Engineer: How does a small helical binder cover a patch of aromatic and aliphatic side chains while also satisfying the charges and exposed backbone around it? That is the problem on this NadR/Ttd14 AAA domain-containing protein from Actinomycetota.

The target sequence is: MPGPVKRICLLGGESTGKTTLARALAAAYGTVWNPEYGRAYTEIGRDPEVPWTSAEFTHIARIQCWYEDCLAESAHKVLFCDTDAFTTKLFHQVYLGSPTNAFDDFAGRNYDLFLVCGLDVPWRHDGIREFDDQREWMHERYLERARASGSPWVELEGSHESRLLASRRAVDRFLVGS

The starting minibinder, 65 residues long, is: MEKEEVKELLKELKKIAKELSKNYSEETVEKYEKLFRKLVAIALKYFGEDDEEKLERFYQVFEEV

Here is the predicted structure of the unmutated complex.
């Protein structure tokens, strides 16, 4: 029987092209991706005027990881994961101002390869990018996670095309060496 | 009842995921994303009812599929 599907985690903030990249990688490798549940949760049903609760982040982390496991049964050789529960833990800190340990077993989940999307994504439609300290803080946390994981990782920079090419090189190298 | 609906949805998502793995198409991607949004809507409903028993049963269906 073939071994377990390899899970490749994409880390990155809004406007880094992470979701577009995850979808493109799934197409390139003939497999699937696990979409970011927290974004869909927010867009579909959440009233932006209502303050976040800690329980909402626990819910988001649980669904993200459990659906990831479901998709791993169907994925072909690799599964591209558009974020992880560690990211949900960071958002808990960002929105509530405090850490949580409520889903540490999910947040500590390791992946076979990390692809960290850099902040320097060019945007043609607005011409000028706005950066804030929160995005930089999140990015450094993603780099720290990748470094501490013991797994291979790369930071992606440049255009979408450059990031896709670098991602494919990293994934191909990982699959050959494993 | 709603447990049965979640089971069927997850099975269909798993089937669509296999189709994407075999034979990528934009039509199949759109089906996948639509069904995924249905899953999210169901999860939001159970969480919003603040019914720990319903929510735990929803999570158990994830584990079964």
């Amino acid at each position: 029987m073939p071994g377990p599907v390899k899970r490749i985690c994409l880390l990155g903030g809004e406007s880094t092209g992470k979701t577009t990249l995850a979808r493109a990688l799934a197409a390139a490798y003939g497999t699937v991706w696990n979409p970011e549940y927290g974004r869909a949760y927010t867009e579909i049903g959440r009233d932006p005027e209502v303050p976040w609760t800690s329980a909402e982040f626990t819910h988001i982390a649980r669904i993200q990881c459990w659906y990831e496991d479901c998709l791993a049964e169907s994925a072909h050789k690799v599964l591209f994961c558009d974020t992880d529960a560690f990211t949900t833990k960071l958002f808990h800190q960002v929105y509530l101002g405090s850490p949580t340990n409520a889903f540490d077993d999910f947040a500590g989940r390791n992946y076979d390869l990390f692809l960290v999307c850099g902040l320097d994504v060019p945007w043609r439609h607005d011409g000028i990018r706005e950066f804030d300290d929160q995005r930089e803080w999140m990015h450094e946390r993603y780099l720290e996670r990748a470094r501490a994981s013991g797994s291979p990782w790369v930071e992606l920079e440049g255009s979408h095309e450059s990031r896709l090419l670098a991602s494919r090189r990293a994934v191909d190298r990982f699959l050959v060496g494993s | 009842m709603e447990k049965e609906e979640v089971k069927e949805l997850l099975k269909e998502l798993k089937k669509i995921a296999k189709e994407l793995s075999k034979n990528y198409s934009e039509e199949t991607v759109e089906k996948y994303e639509k069904l995924f949004r249905k899953l999210v809507a169901i999860a939001l409903k159970y969480f919003g009812e603040d019914d720990e028993e319903k929510l735990e049963r929803f999570y158990q269906v994830f584990e079964e599929v």

Analyst: Each replacement is judged against the parent, meaning the best design so far. All structures and binding effects here are computed, and would need experiments to confirm them.

Engineer: Binder F58, in helix 3, rests against target I63. What does F58L do?

Analyst: It ranks about the same, so the parent stays. Leucine makes no consistent contact with the target, which suggests that the ring's contact with I63 contributes little.

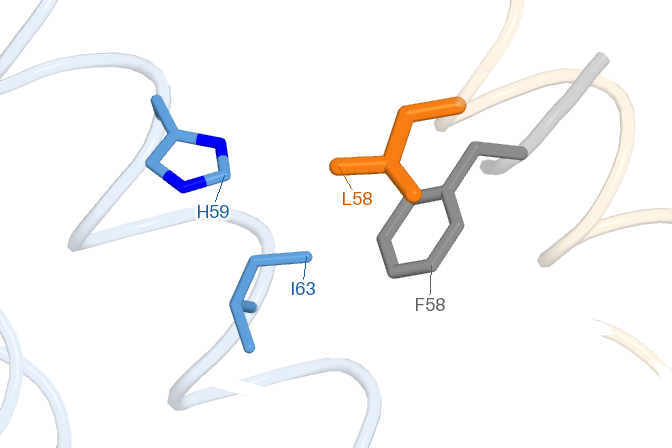
F58L near target H59 and I63, with the old side chain gray, the new one orange and target residues blue. Here and below, any dashes link polar atoms that lie close in one sampled model; some don't hold up in repeat predictions, and the text doesn't count them.

Engineer: Next door, Y59 hydrogen-bonds to target H59 and lies against R62, I63 and W66. How does Y59I fare?

Analyst: Predicted affinity decreases. The complex cannot be placed reliably, so the new contacts are unknown, but isoleucine has neither the ring nor the hydroxyl that tyrosine offers.

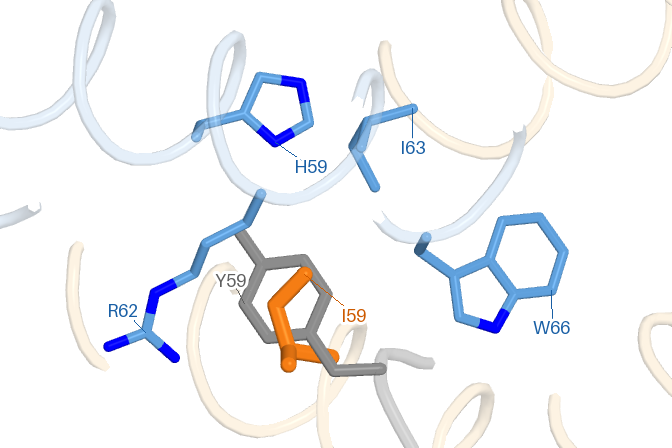
Y59I with target H59, R62, I63 and W66.

Engineer: In helix 2, binder E33 forms a salt bridge with target R23 and touches target W33. What about E33R?

Analyst: That step ranks worse, again without a dependable binding geometry. A positive charge facing R23 would plausibly turn attraction into repulsion.

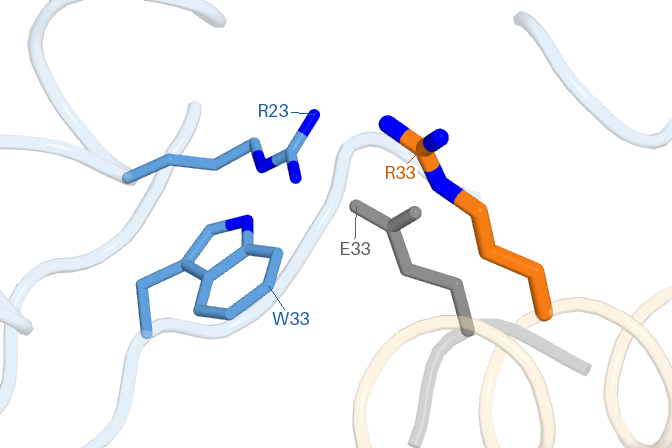
E33R beside target R23 and W33.

Engineer: And Y59V, replacing the tyrosine that meets target H59, R62, I63 and W66?

Analyst: It is inferior by the score, and its placement is uncertain. Like isoleucine, valine is probably too short to span this surface, and its side chain cannot hydrogen-bond.

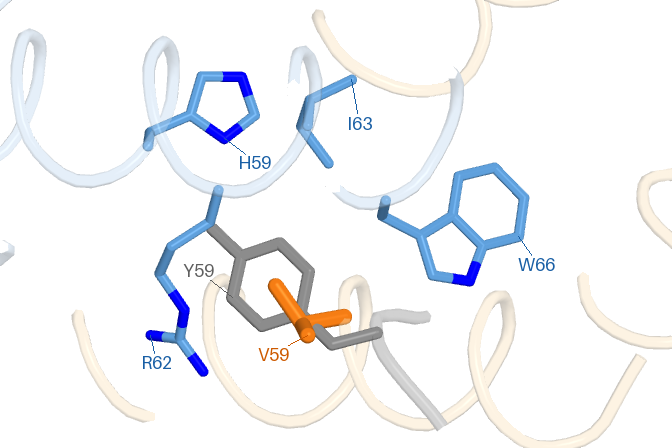
Y59V with target H59, R62, I63 and W66.

Engineer: Binder L44 lies against target Y41, I44 and G45, where a helix gives way to a loop. What happens with L44K?

Analyst: Predicted affinity increases greatly, and this becomes the parent. Lysine stays against Y41 and hydrogen-bonds to the backbone of target Y41 and I44. Helix ends expose carbonyls, so its amine probably caps them while its carbon chain preserves some nonpolar contact. Elsewhere, binder Y32 gains a hydrogen bond to target Y67, and binder L20 leaves target V32.

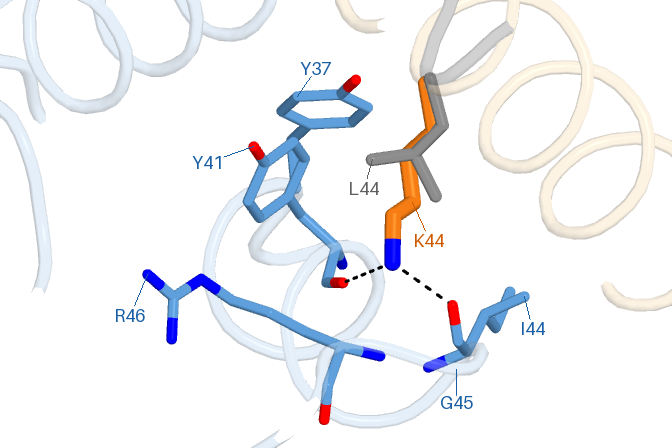
L44K among target Y37, Y41, I44, G45 and R46.

Engineer: In helix 1, K14 touches target C70, forms a salt bridge with E73 and has a backbone hydrogen bond with S74. How does K14R compare?

Analyst: It ranks far worse. Arginine keeps the polar links but loses the close fit against C70 and E73, while binder F62 loses target Y67 and C70. The bulkier tip may disturb the surrounding packing despite carrying the same charge.

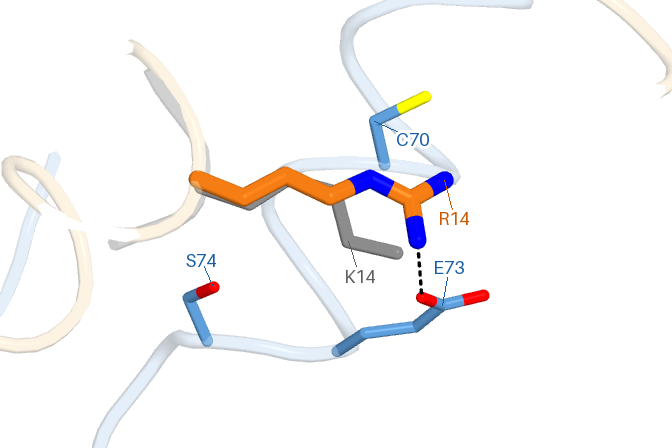
K14R beside target C70, E73 and S74.

Engineer: Binder R37 pairs with the charge of target E43 and touches I44. What does R37Y give?

Analyst: It is predicted to boost binding and joins L44K in the parent. Tyrosine covers target A40 and I44 and hydrogen-bonds to E43. The extra nonpolar contact seems to outweigh the lost salt bridge.

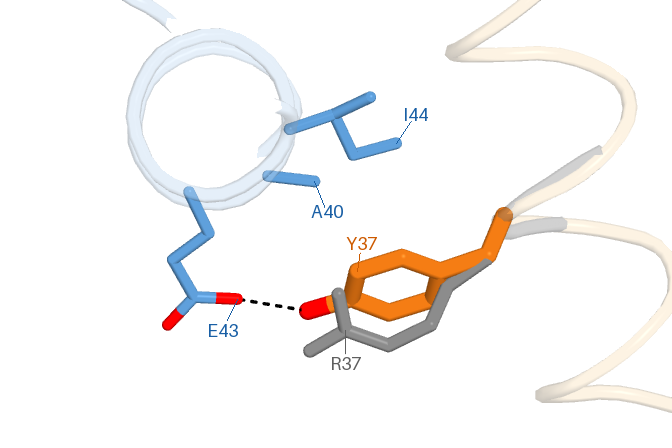
R37Y with target A40, E43 and I44.

Engineer: Y24, in a binder loop, leans on target A27. What about Y24Q?

Analyst: This is computed to be strongly unfavorable. Glutamine hydrogen-bonds to the backbone of target T31, but the A27 contact goes and binder S21 separates from target H76. The new bond apparently cannot replace the ring's support at this edge.

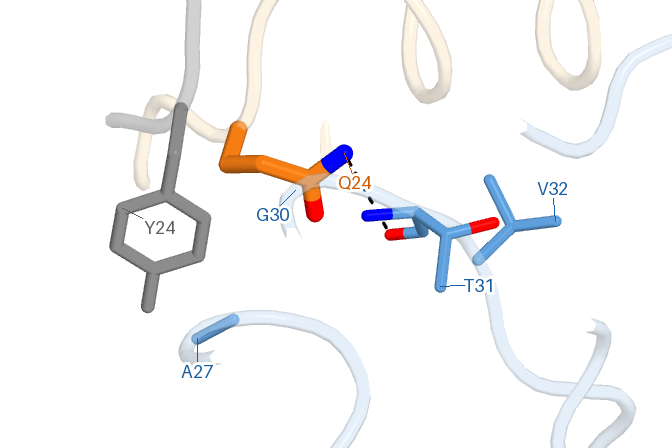
Y24Q near target A27, G30, T31 and V32.

Engineer: Binder A41 only grazes target I44. How does A41L rank?

Analyst: About level with the parent, which is retained. Leucine also just brushes I44, so its added bulk probably buries little. Some contacts vanish, including the hydrogen bond from binder Y37 to target E43, with no evident net cost.

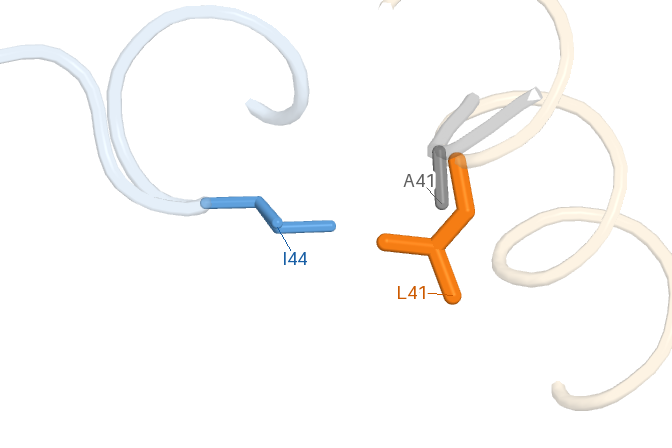
A41L beside target I44.

Engineer: Binder F36 sits among target P35, Y37 and Y67. What follows from F36R?

Analyst: Predicted affinity decreases sharply. Arginine retains only P35, and binder L10 and L13 both lose target Y67. The likely cause is a charge placed in a nonpolar cluster that suits a phenyl ring.

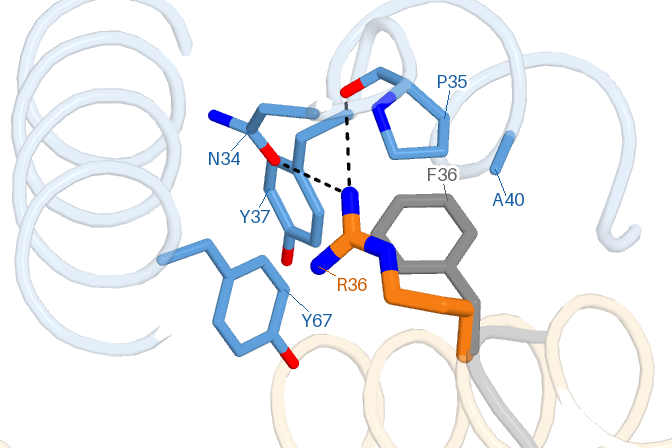
F36R among target N34, P35, Y37, A40 and Y67.

Engineer: Binder Y32 contacts target V32, W33, P35 and L71, and hydrogen-bonds to the W33 backbone and to Y67. What does Y32A do?

Analyst: It is far inferior by the score. Alanine scarcely reaches Y67, and binder K14 loses its salt bridge to target E73. Removing the ring appears to shift how the binder sits.

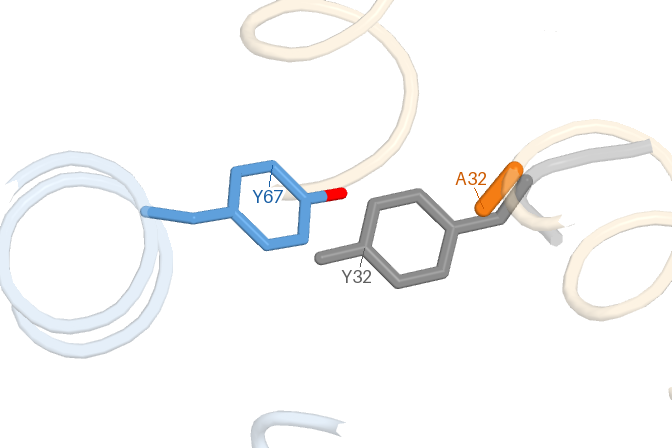
Y32A near target Y67, with the old binder laid onto the new pose.

Engineer: Binder A43 rests on target Y37. How about A43M?

Analyst: That ranks worse. Methionine only skims target Y37, H59 and I63, and although nearby binder residues gain contacts, F58 loses I63. The space may be too shallow for a long side chain.

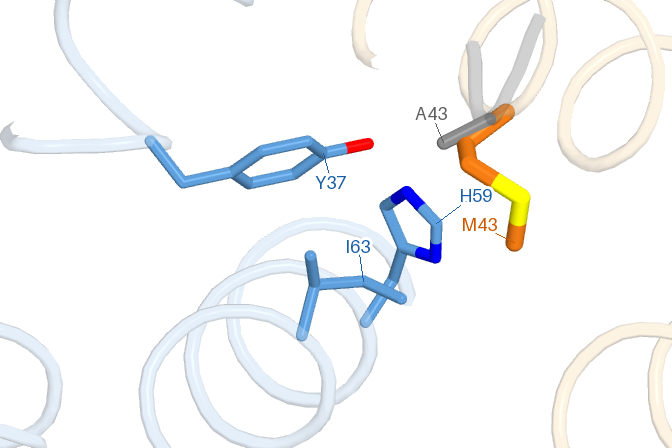
A43M with target Y37, H59 and I63.

Engineer: Back at the loop tyrosine against target A27, what does Y24P give?

Analyst: It is predicted to diminish binding greatly. Proline finds no lasting contact, and binder S21 again loses target H76. Since glutamine fares similarly, the missing ring is a likelier explanation than proline's rigidity alone.

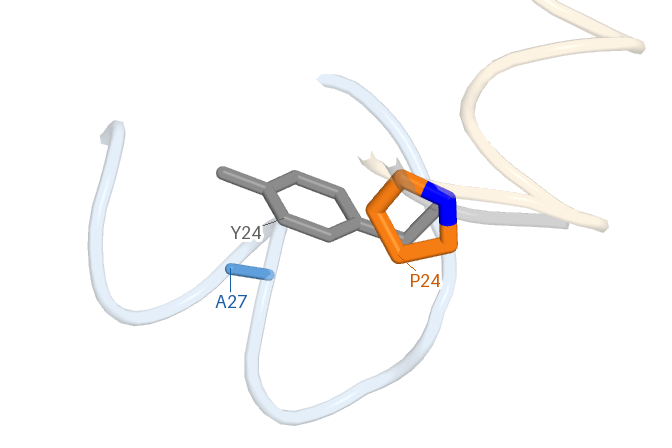
Y24P beside target A27.

Engineer: Binder A17 touches target V32. What is the effect of A17L?

Analyst: The step ranks far worse. Leucine reaches target L71 and S74 as well as V32, but binder L10 loses target Y67, and binder K14 and S21 lose hydrogen bonds. The larger side chain may wedge helix 1 out of position.

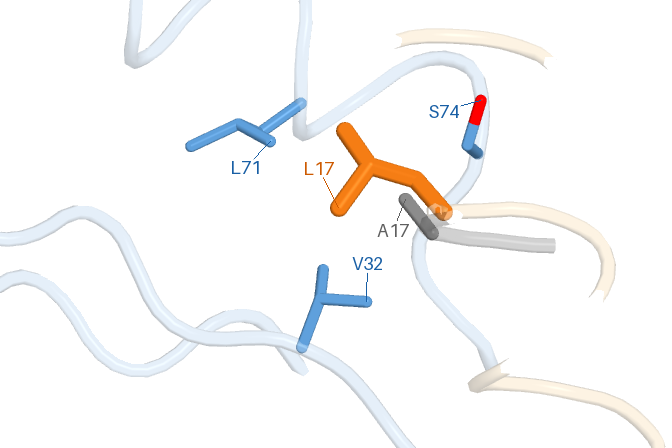
A17L among target V32, L71 and S74.

Engineer: What about E33A, at the glutamate that meets target R23 and W33?

Analyst: It is computed to be highly unfavorable. Alanine holds neither partner, and binder K14 loses its pairing with target E73. Taken with E33R, this suggests that the acid itself is valuable, beyond simply avoiding repulsion.

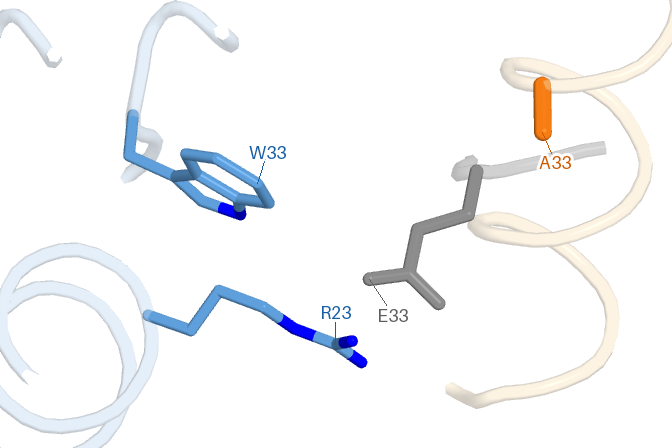
E33A with target R23 and W33.

Engineer: Y32D puts an acid in place of the ring against target V32, W33, P35 and L71. How does it fare?

Analyst: Predicted affinity decreases steeply. Aspartate touches target Y67 and keeps a hydrogen bond to it, but gives up the other partners. That bond probably cannot pay for lost packing and a partly buried charge.

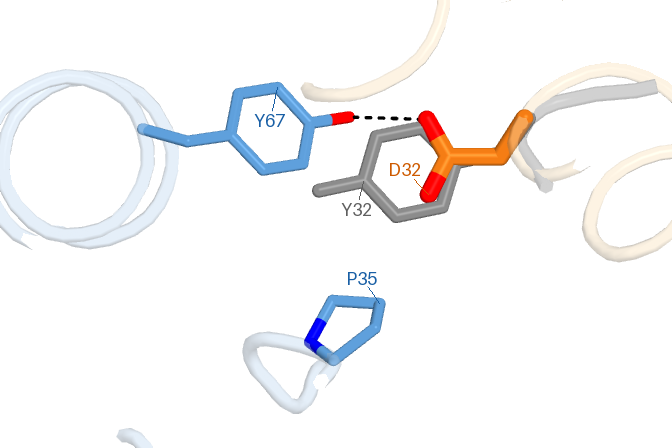
Y32D near target P35 and Y67, with the old binder superimposed on the new pose.

Engineer: And Y32M, with a flexible nonpolar chain facing those same residues?

Analyst: It also ranks far worse. Methionine reaches target V32 and W33, but misses P35 and L71 and makes none of tyrosine's hydrogen bonds. The replacements here suggest that the site favors a broad ring combined with a polar tip.

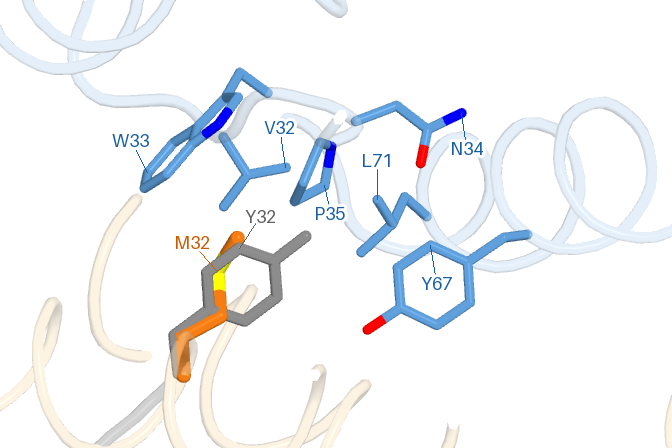
Y32M among target V32, W33, N34, P35, Y67 and L71.

Engineer: Binder L13 lies against target Y67. What happens with L13S?

Analyst: It is superior by the score and is carried forward. Serine still touches Y67 and now hydrogen-bonds to it, while binder Y32 gives up its own bond to that residue. Binder K14 and A17 settle against target S74, though K14 and S21 lose backbone hydrogen bonds. A smaller side chain may let helix 1 fit more closely while satisfying the Y67 hydroxyl.

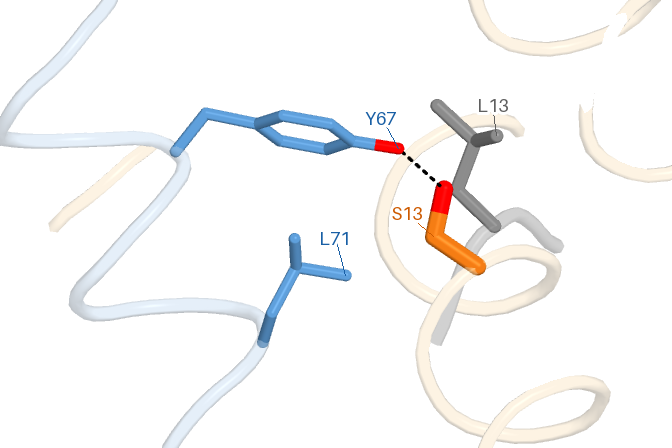
L13S beside target Y67 and L71.

Engineer: Which design is best overall?

Analyst: The one carrying L13S/R37Y/L44K, which ranks far better than the start and has a confidently predicted interface. Its sequence is: MEKEEVKELLKESKKIAKELSKNYSEETVEKYEKLFYKLVAIAKKYFGEDDEEKLERFYQVFEEV

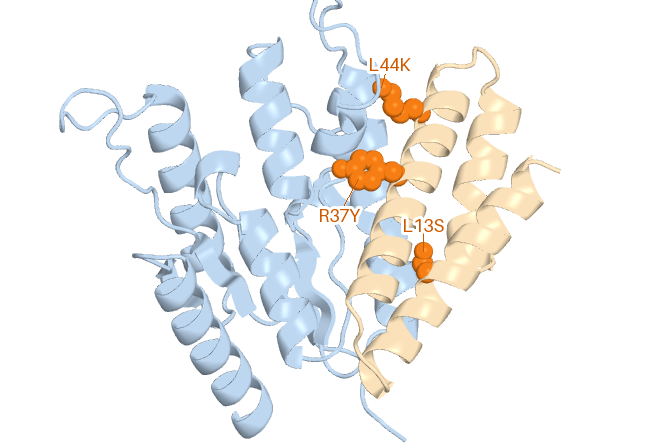
The whole final complex, with the target pale blue, the binder pale orange and the side chains changed by L13S/R37Y/L44K as orange spheres.

Engineer: So what does this target want from a binder?

Analyst: The predictions favor an aromatic core: binder Y32 against target V32, W33, P35 and L71, binder F36 among target P35, Y37 and Y67, and binder Y59 across target H59, R62, I63 and W66. Binder F47 and F62 extend the modelled interface, though no step tests them. Toward the edges, tyrosine is favored at binder position 24, over target A27, and at 37, over target A40 and I44.

They also favor polar groups with specific partners: binder E33 for target R23, binder K14 for target E73, binder K44 for the backbone of target Y41 and I44, and a small hydroxyl at binder position 13 for target Y67. Alanine is preferred over the larger residues tried at binder positions 17 and 43, while 41 and 58 tolerate leucine without gain.

What the predictions disfavor in the binder is removing the rings at 24, 32, 36 or 59, putting charge into the core, losing the acid at 33, exchanging lysine for arginine at 14, or adding bulk where the helices already lie close to the target.